Side-chain swaps in a nanobody against a copper chaperone

The target is a copper chaperone from Betaproteobacteria, or possibly one domain of it. The site spans a helix, a neighbouring strand and the adjoining loops.

Target sequence: MITLSVEKVKCGGCAANVKQAVLAKDPQAQVQVDVANKQVEIDSRLDGHTLATIVSQAGYPATLQA

Starting nanobody, 123 residues: EVQLVESGGGLVKPGGSLRLSCAASGRTSSIFMMAWFRQAPGKEREFVSAIFDDGVTKYADSVKGRFTISRDNAKNSLYLQMNSLRAEDTAVYYCAAVVDLPYGSRLIVKHYWGQGTLVTVSS

Folding the sequences together gives this model.
């Protein structure tokens, strides 16, 4: 389970864009977006560094949390 | 919840074509992505193609240029046009739908799967 901090995730539309970016790279990924805490939790075959890069390149700067 | 029923599988010779269909029913208005996966005997399920609710499509490298995914929102149906079929395309093909759901203060995705349709490519 990888957790990203994503400051620009402010609403459902932003969450949908992040989910689409992740699912485009791993269509079996499990994604949960916590808009209130600006966190995205991901269970994927991709590592956390790759996931942070994917989300950041979609326009949502993301920081991998420990 | 979403129910998915695949159809259109069968036996086809190499180089042939098939068109798979997947009928979606239930709470289909929240479907975020629909996709095809396949599983050959003794292998892990692998991604084939996906289409998002905004029309963006993705394909596995092994099927690019041969397979075309499409969706008819009025009929809640997903299609996979398979051309230039090869023996390696033999598999059970699964339709999947990914639904965007609220869960407390979170937004989660949930995957629904069909039961599969068999495609056999053989001389």
């Amino acid at each position: 389970m990888i957790t990203l901090s994503v400051e620009k995730v402010k609403c459902g539309g932003c969450a949908a864009n992040v989910k689409q970016a992740v699912l485009a790279k791993d269509p079996q990924a499990q994604v949960q977006v916590d808009v209130a805490n600006k966190q995205v939790e991901i269970d994927s075959r991709l590592d956390g560094h790759t996931l942070a890069t994917i989300v950041s390149q979609a326009g949502y700067p993301a920081t991998l949390q420990a | 919840e979403v129910q998915l029923v695949e159809s259109g599988g069968g036996l086809v010779k190499p180089g042939g074509s098939l068109r798979l269909s997947c009928a979606a029913s239930g709470r289909t208005s929240s479907i975020f992505m629909m996709a095809w996966f396949r599983q050959a005997p003794g292998k892990e399920r692998e991604f084939v193609s996906a289409i998002f609710d905004d029309g963006v499509t993705k394909y596995a490298d092994s099927v690019k240029g041969r397979f075309t995914i499409s969706r008819d929102n009025a009929k809640n149906s997903l299609y996979l046009q398979m051309n230039s079929l090869r023996a390696e395309d033999t598999a059970v093909y699964y339709c999947a739908a990914v639904v965007d759901l609220p869960y407390g203060s979170r937004l989660i995705v949930k995957h629904y799967w069909g039961q599969g349709t068999l495609v056999t490519v053989s001389s």

Numbering runs sequentially along each chain, not by an antibody scheme, and CDR1 to CDR3 are the nanobody's binding loops. All structures and binding effects here are computed, not measured. Each round makes one swap in the parent sequence, the best design so far.

1. In CDR2, the binder's Phe52 rests on Gln20, Leu23 and Ala24 of the target helix. What does p.Phe52Ala do to binding? It is predicted to impair it. The variant cannot be placed reliably on the target, probably because a methyl group covers little of the patch the ring occupied.

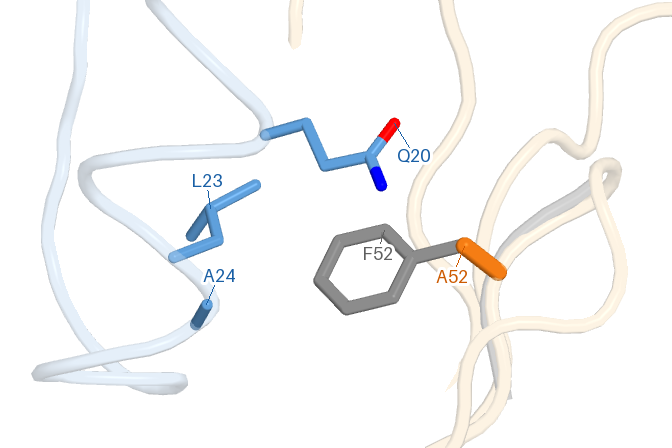
The p.Phe52Ala swap on the parent's pose, with the old side chain gray, the new one orange, and target Gln20, Leu23 and Ala24 blue. The close-ups each come from a single predicted structure, whose polar contacts are dashed; the text follows the consensus of the predictions, so the two can differ.

2. Phe32, in CDR1, lies against target Ala16, Lys19, Gln20 and Leu23. With p.Phe32Tyr, is binding tightened or loosened? Loosened, the prediction says. No dependable bound structure emerges, and the added hydroxyl may be too bulky or polar for this spot.

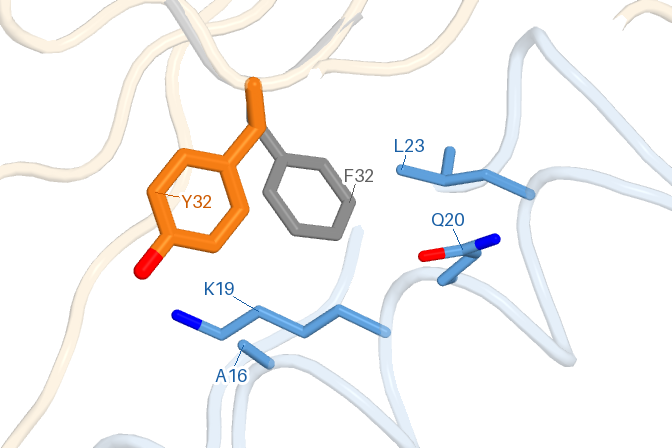
The p.Phe32Tyr swap on the parent's pose, beside target Ala16, Lys19, Gln20 and Leu23.

3. His111, in CDR3, touches target Gln28 and hydrogen-bonds to target Gln30 and the Pro27 backbone. Would p.His111Leu hurt binding? Yes, it is predicted to. The variant's placement is uncertain, plausibly because leucine's side chain cannot form either hydrogen bond.

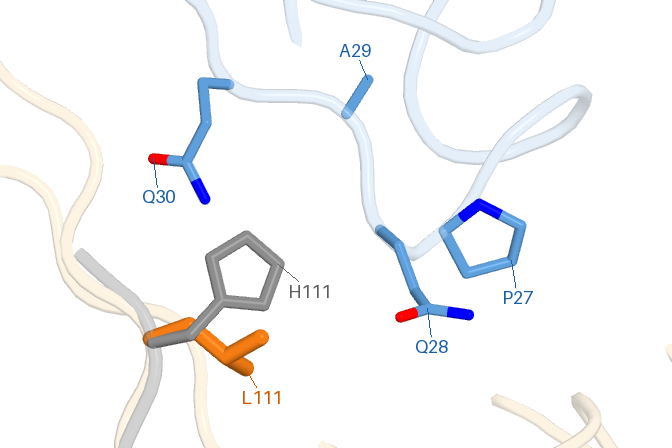
The p.His111Leu swap on the parent's pose, beside target Pro27 through Gln30.

4. Leu107, in CDR3, meets the target only through a backbone hydrogen bond with its Val33. How does p.Leu107Tyr affect binding? Predicted binding improves, and the swap joins the parent sequence. Tyrosine keeps that bond and reaches target Gly12, Ala15 and Val35. Binder Ser105 now engages target Asp34, Val35 and Ala36, while binder Phe32 leaves target Lys19 and Gln20. The gain may reflect better seating of this whole stretch of CDR3.

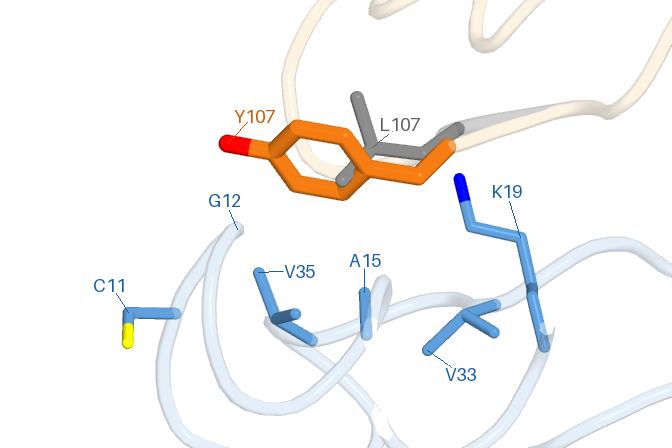
The p.Leu107Tyr swap among target Gly12, Ala15, Val33 and Val35.

5. Binder Phe52 still covers target Gln20, Leu23 and Ala24. Does p.Phe52Met tighten or loosen binding? It is predicted to loosen it greatly. No convincing complex forms, which suggests that a flexible hydrophobic chain cannot stand in for a flat, rigid ring.

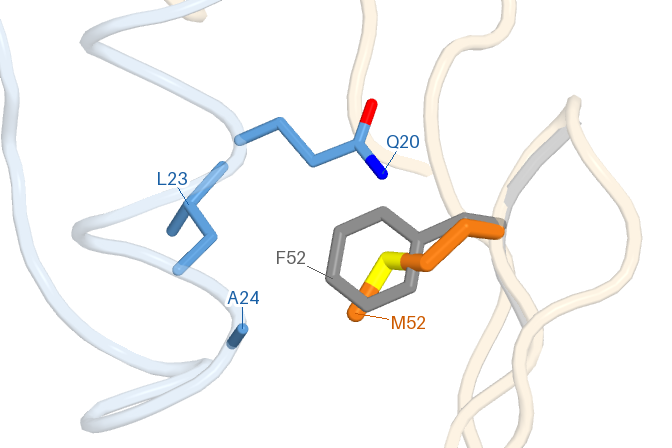
The p.Phe52Met swap on the parent's pose, beside target Gln20, Leu23 and Ala24.

6. Val109, in CDR3, nestles against target Lys19, Gln30 and Val31, pairing backbones with the last. Would p.Val109Glu weaken the hold? Yes, it is expected to. The binding geometry becomes doubtful. Partly burying a carboxylate probably costs more than the nearby lysine can repay.

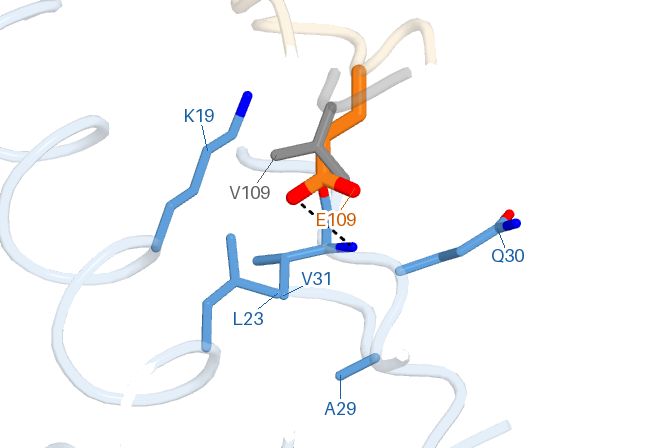
The p.Val109Glu swap near target Lys19, Gln30 and Val31.

7. What does p.Phe52Leu do, replacing the binder's ring over target Gln20, Leu23 and Ala24? It impairs modelled binding. Again there is no trustworthy placement. With alanine, methionine and leucine all falling short, aromatic shape seems to matter beyond hydrophobicity.

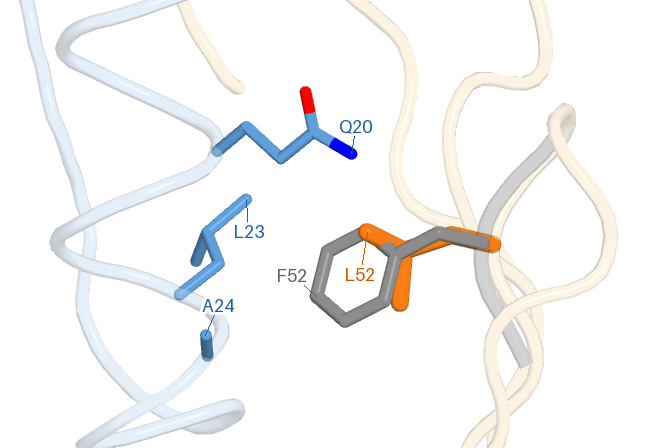
The p.Phe52Leu swap beside target Gln20, Leu23 and Ala24.

8. Binder Tyr107 contacts target Gly12, Ala15 and Val35 and pairs backbones with target Val33. With p.Tyr107Val, is binding tighter or looser? Seemingly neither, by prediction, so tyrosine stays. Valine keeps only the backbone bond, while binder Phe32 regains target Lys19. The ring's packing looks dispensable, perhaps because binder Ser105 keeps its contacts.

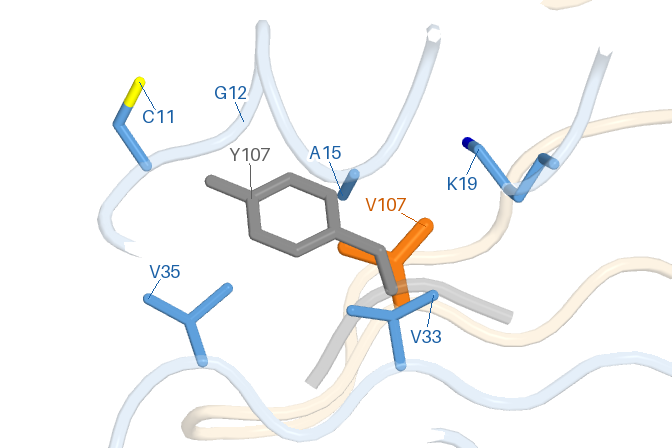
The p.Tyr107Val swap among target Gly12, Ala15, Val33 and Val35.

9. Asp54, in CDR2, hydrogen-bonds to target Gln20. Would p.Asp54Asn hurt binding? No, it is predicted to help, and it is carried forward. Asparagine keeps the bond, and binder Phe32 gains contact with target Ala16, Lys19 and Gln20. A neutral amide, able to both donate and accept hydrogen bonds, may suit glutamine better than a charge does.

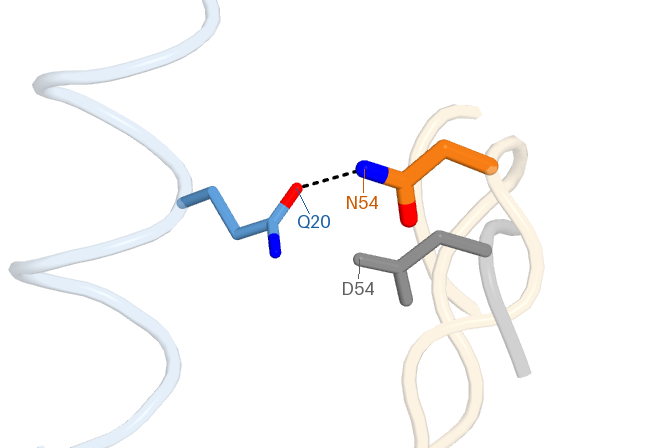
The p.Asp54Asn swap next to target Gln20.

10. Binder Tyr107 still lies over target Gly12, Ala15 and Val35. What does p.Tyr107Glu do to binding? It is computed to weaken it. Glutamate keeps the backbone bond to target Val33 and forms a salt bridge with target Lys19, but the ring's contacts vanish. Binder Phe32, Lys58 and Ser105 also lose their links to target Ala16, Ala24 and Asp34, respectively. The new charge pair may pull the interface out of alignment.

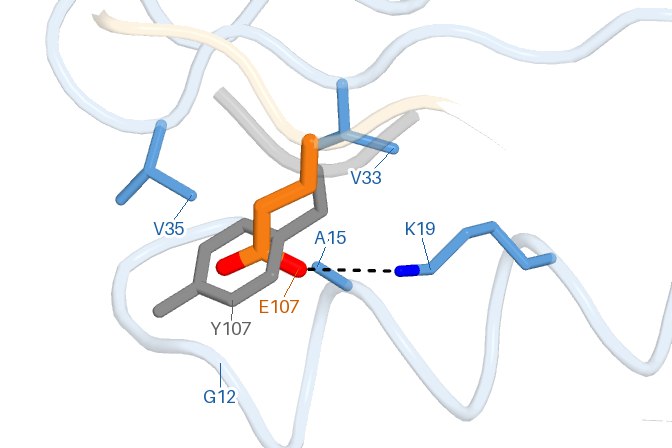
The p.Tyr107Glu swap among target Gly12, Ala15, Lys19, Val33 and Val35.

11. Binder His111 now hydrogen-bonds to the target's Ala29 backbone, besides its contacts with target Pro27, Gln28 and Gln30. In this parent sequence, does p.His111Leu tighten or loosen binding? The prediction is looser binding. Leucine makes no lasting contact, supporting the idea that this loop needs a hydrogen-bonding partner.

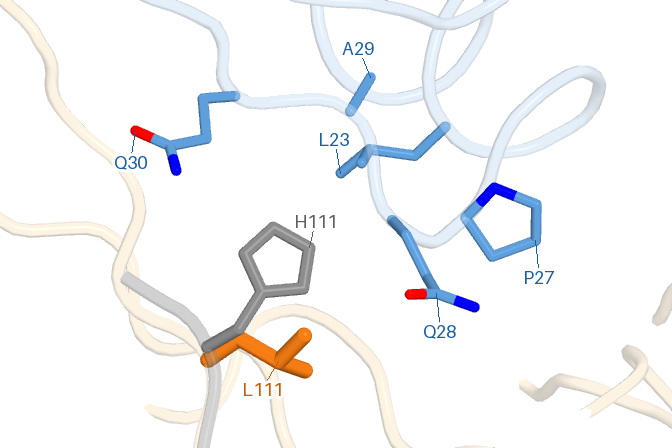
The p.His111Leu swap near target Leu23 and Pro27 through Gln30.

12. Binder Phe32 spans target Ala16, Lys19, Gln20 and Leu23. Would p.Phe32Leu hurt? No, little effect is expected, and phenylalanine remains. Leucine touches only target Lys19. Binder Val98 picks up target Leu23, while binder Lys58 and Trp113 release target Ala24 and Gln28, respectively. Repacking may compensate for a smaller side chain that is still nonpolar.

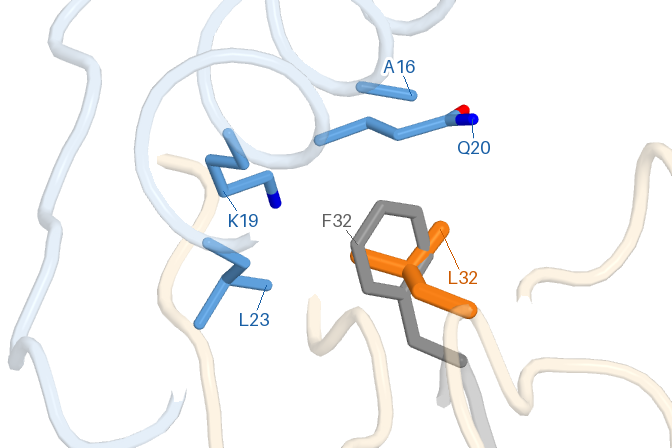
The p.Phe32Leu swap beside target Ala16, Lys19, Gln20 and Leu23.

13. How does p.Tyr107Phe affect binding, removing the hydroxyl from the binder's ring at target Gly12, Ala15 and Val35? Predicted binding is about unchanged, and the parent sequence stands. Phenylalanine reproduces the packing and the backbone bond to target Val33, so the hydroxyl appears to add little.

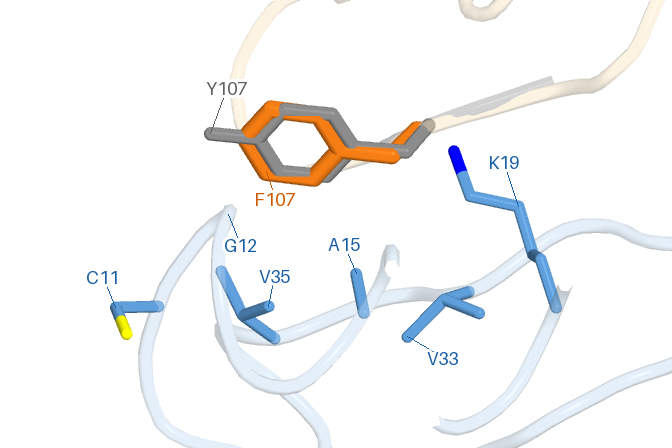
The p.Tyr107Phe swap among target Gly12, Ala15, Val33 and Val35.

14. Ser105, in CDR3, hydrogen-bonds to target Asp34, pairs backbones with target Val35 and touches the adjacent Ala36. With p.Ser105Arg, is binding tightened or loosened? Loosened, as modelled. Arginine retains only the Ala36 contact. Although its charge complements the aspartate, it is probably too long to fit where serine does.

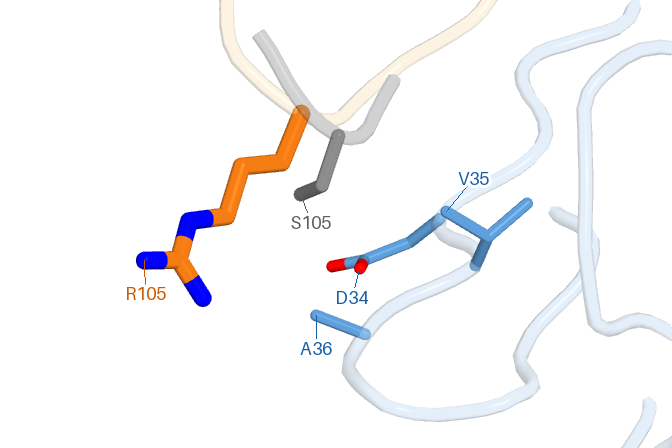
The p.Ser105Arg swap beside target Asp34, Val35 and Ala36.

15. Ile108, in CDR3, leans on Gln32 of the target strand. Would p.Ile108Ser harm binding? No, it is actually predicted to help, and it enters the parent sequence. Serine still touches Gln32, while binder Val109 loses its packing against target Gln30 and Val31. These contacts do not explain the gain.

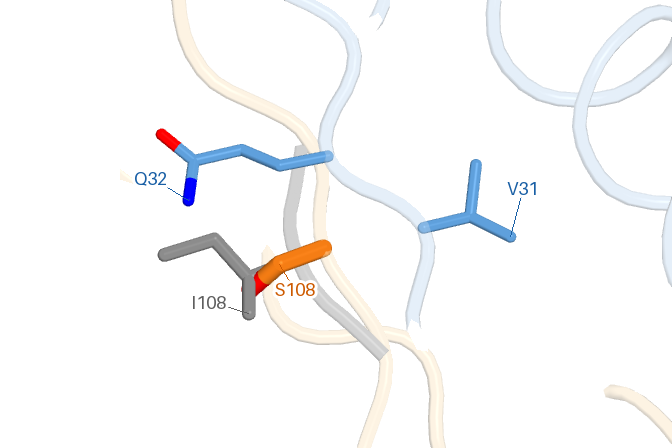
The p.Ile108Ser swap next to target Val31 and Gln32.

16. Asp53, in CDR2, has no persistent contact with the target. What does p.Asp53Tyr do to binding? It enhances predicted binding and is kept. Tyrosine only grazes target Ala16 and Gln20, hardly enough to account for the result. Removing a negative charge near the helix may contribute.

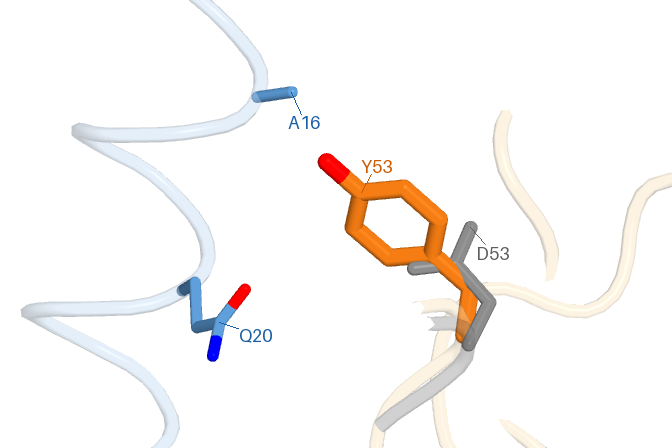
The p.Asp53Tyr swap near target Ala16 and Gln20.

The best design carries p.Asp53Tyr/p.Asp54Asn/p.Leu107Tyr/p.Ile108Ser. It is predicted to bind far better than the start, with a confidently modelled interface.

Final sequence: EVQLVESGGGLVKPGGSLRLSCAASGRTSSIFMMAWFRQAPGKEREFVSAIFYNGVTKYADSVKGRFTISRDNAKNSLYLQMNSLRAEDTAVYYCAAVVDLPYGSRYSVKHYWGQGTLVTVSS

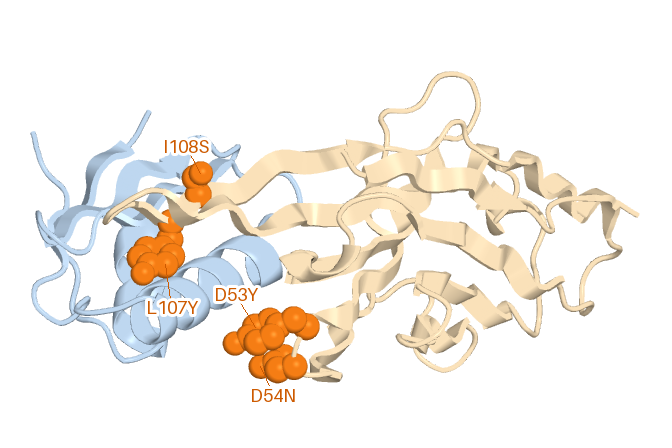
The final complex, with the target pale blue, the binder pale orange and side chains that differ from the start as orange spheres.

On the target helix, the predictions favor nonpolar cover from the binder: phenylalanine at 52, and phenylalanine or leucine at 32. Nearby, they prefer Tyr53 and Asn54 to aspartates. At the target loop around Pro27, they favor the hydrogen bonds of binder His111. Binder Met33, Phe37, Phe47 and Trp113 also touch that loop, and binder Asp100 and Arg106 form salt bridges with target Lys19 and Asp34, respectively, though no round tests these six.

Along the target strand, the modelled CDR3 holds on through backbone hydrogen bonds from binder positions 105, 107 and 109. The predictions favor small, polar serines at 105 and 108, valine at 109, and tyrosine, phenylalanine or valine over leucine at 107. They argue against losing the ring at 52, adding a hydroxyl at 32, putting leucine at 111, or placing arginine at 105 or glutamate at 107 or 109, even with an opposite charge nearby on the target.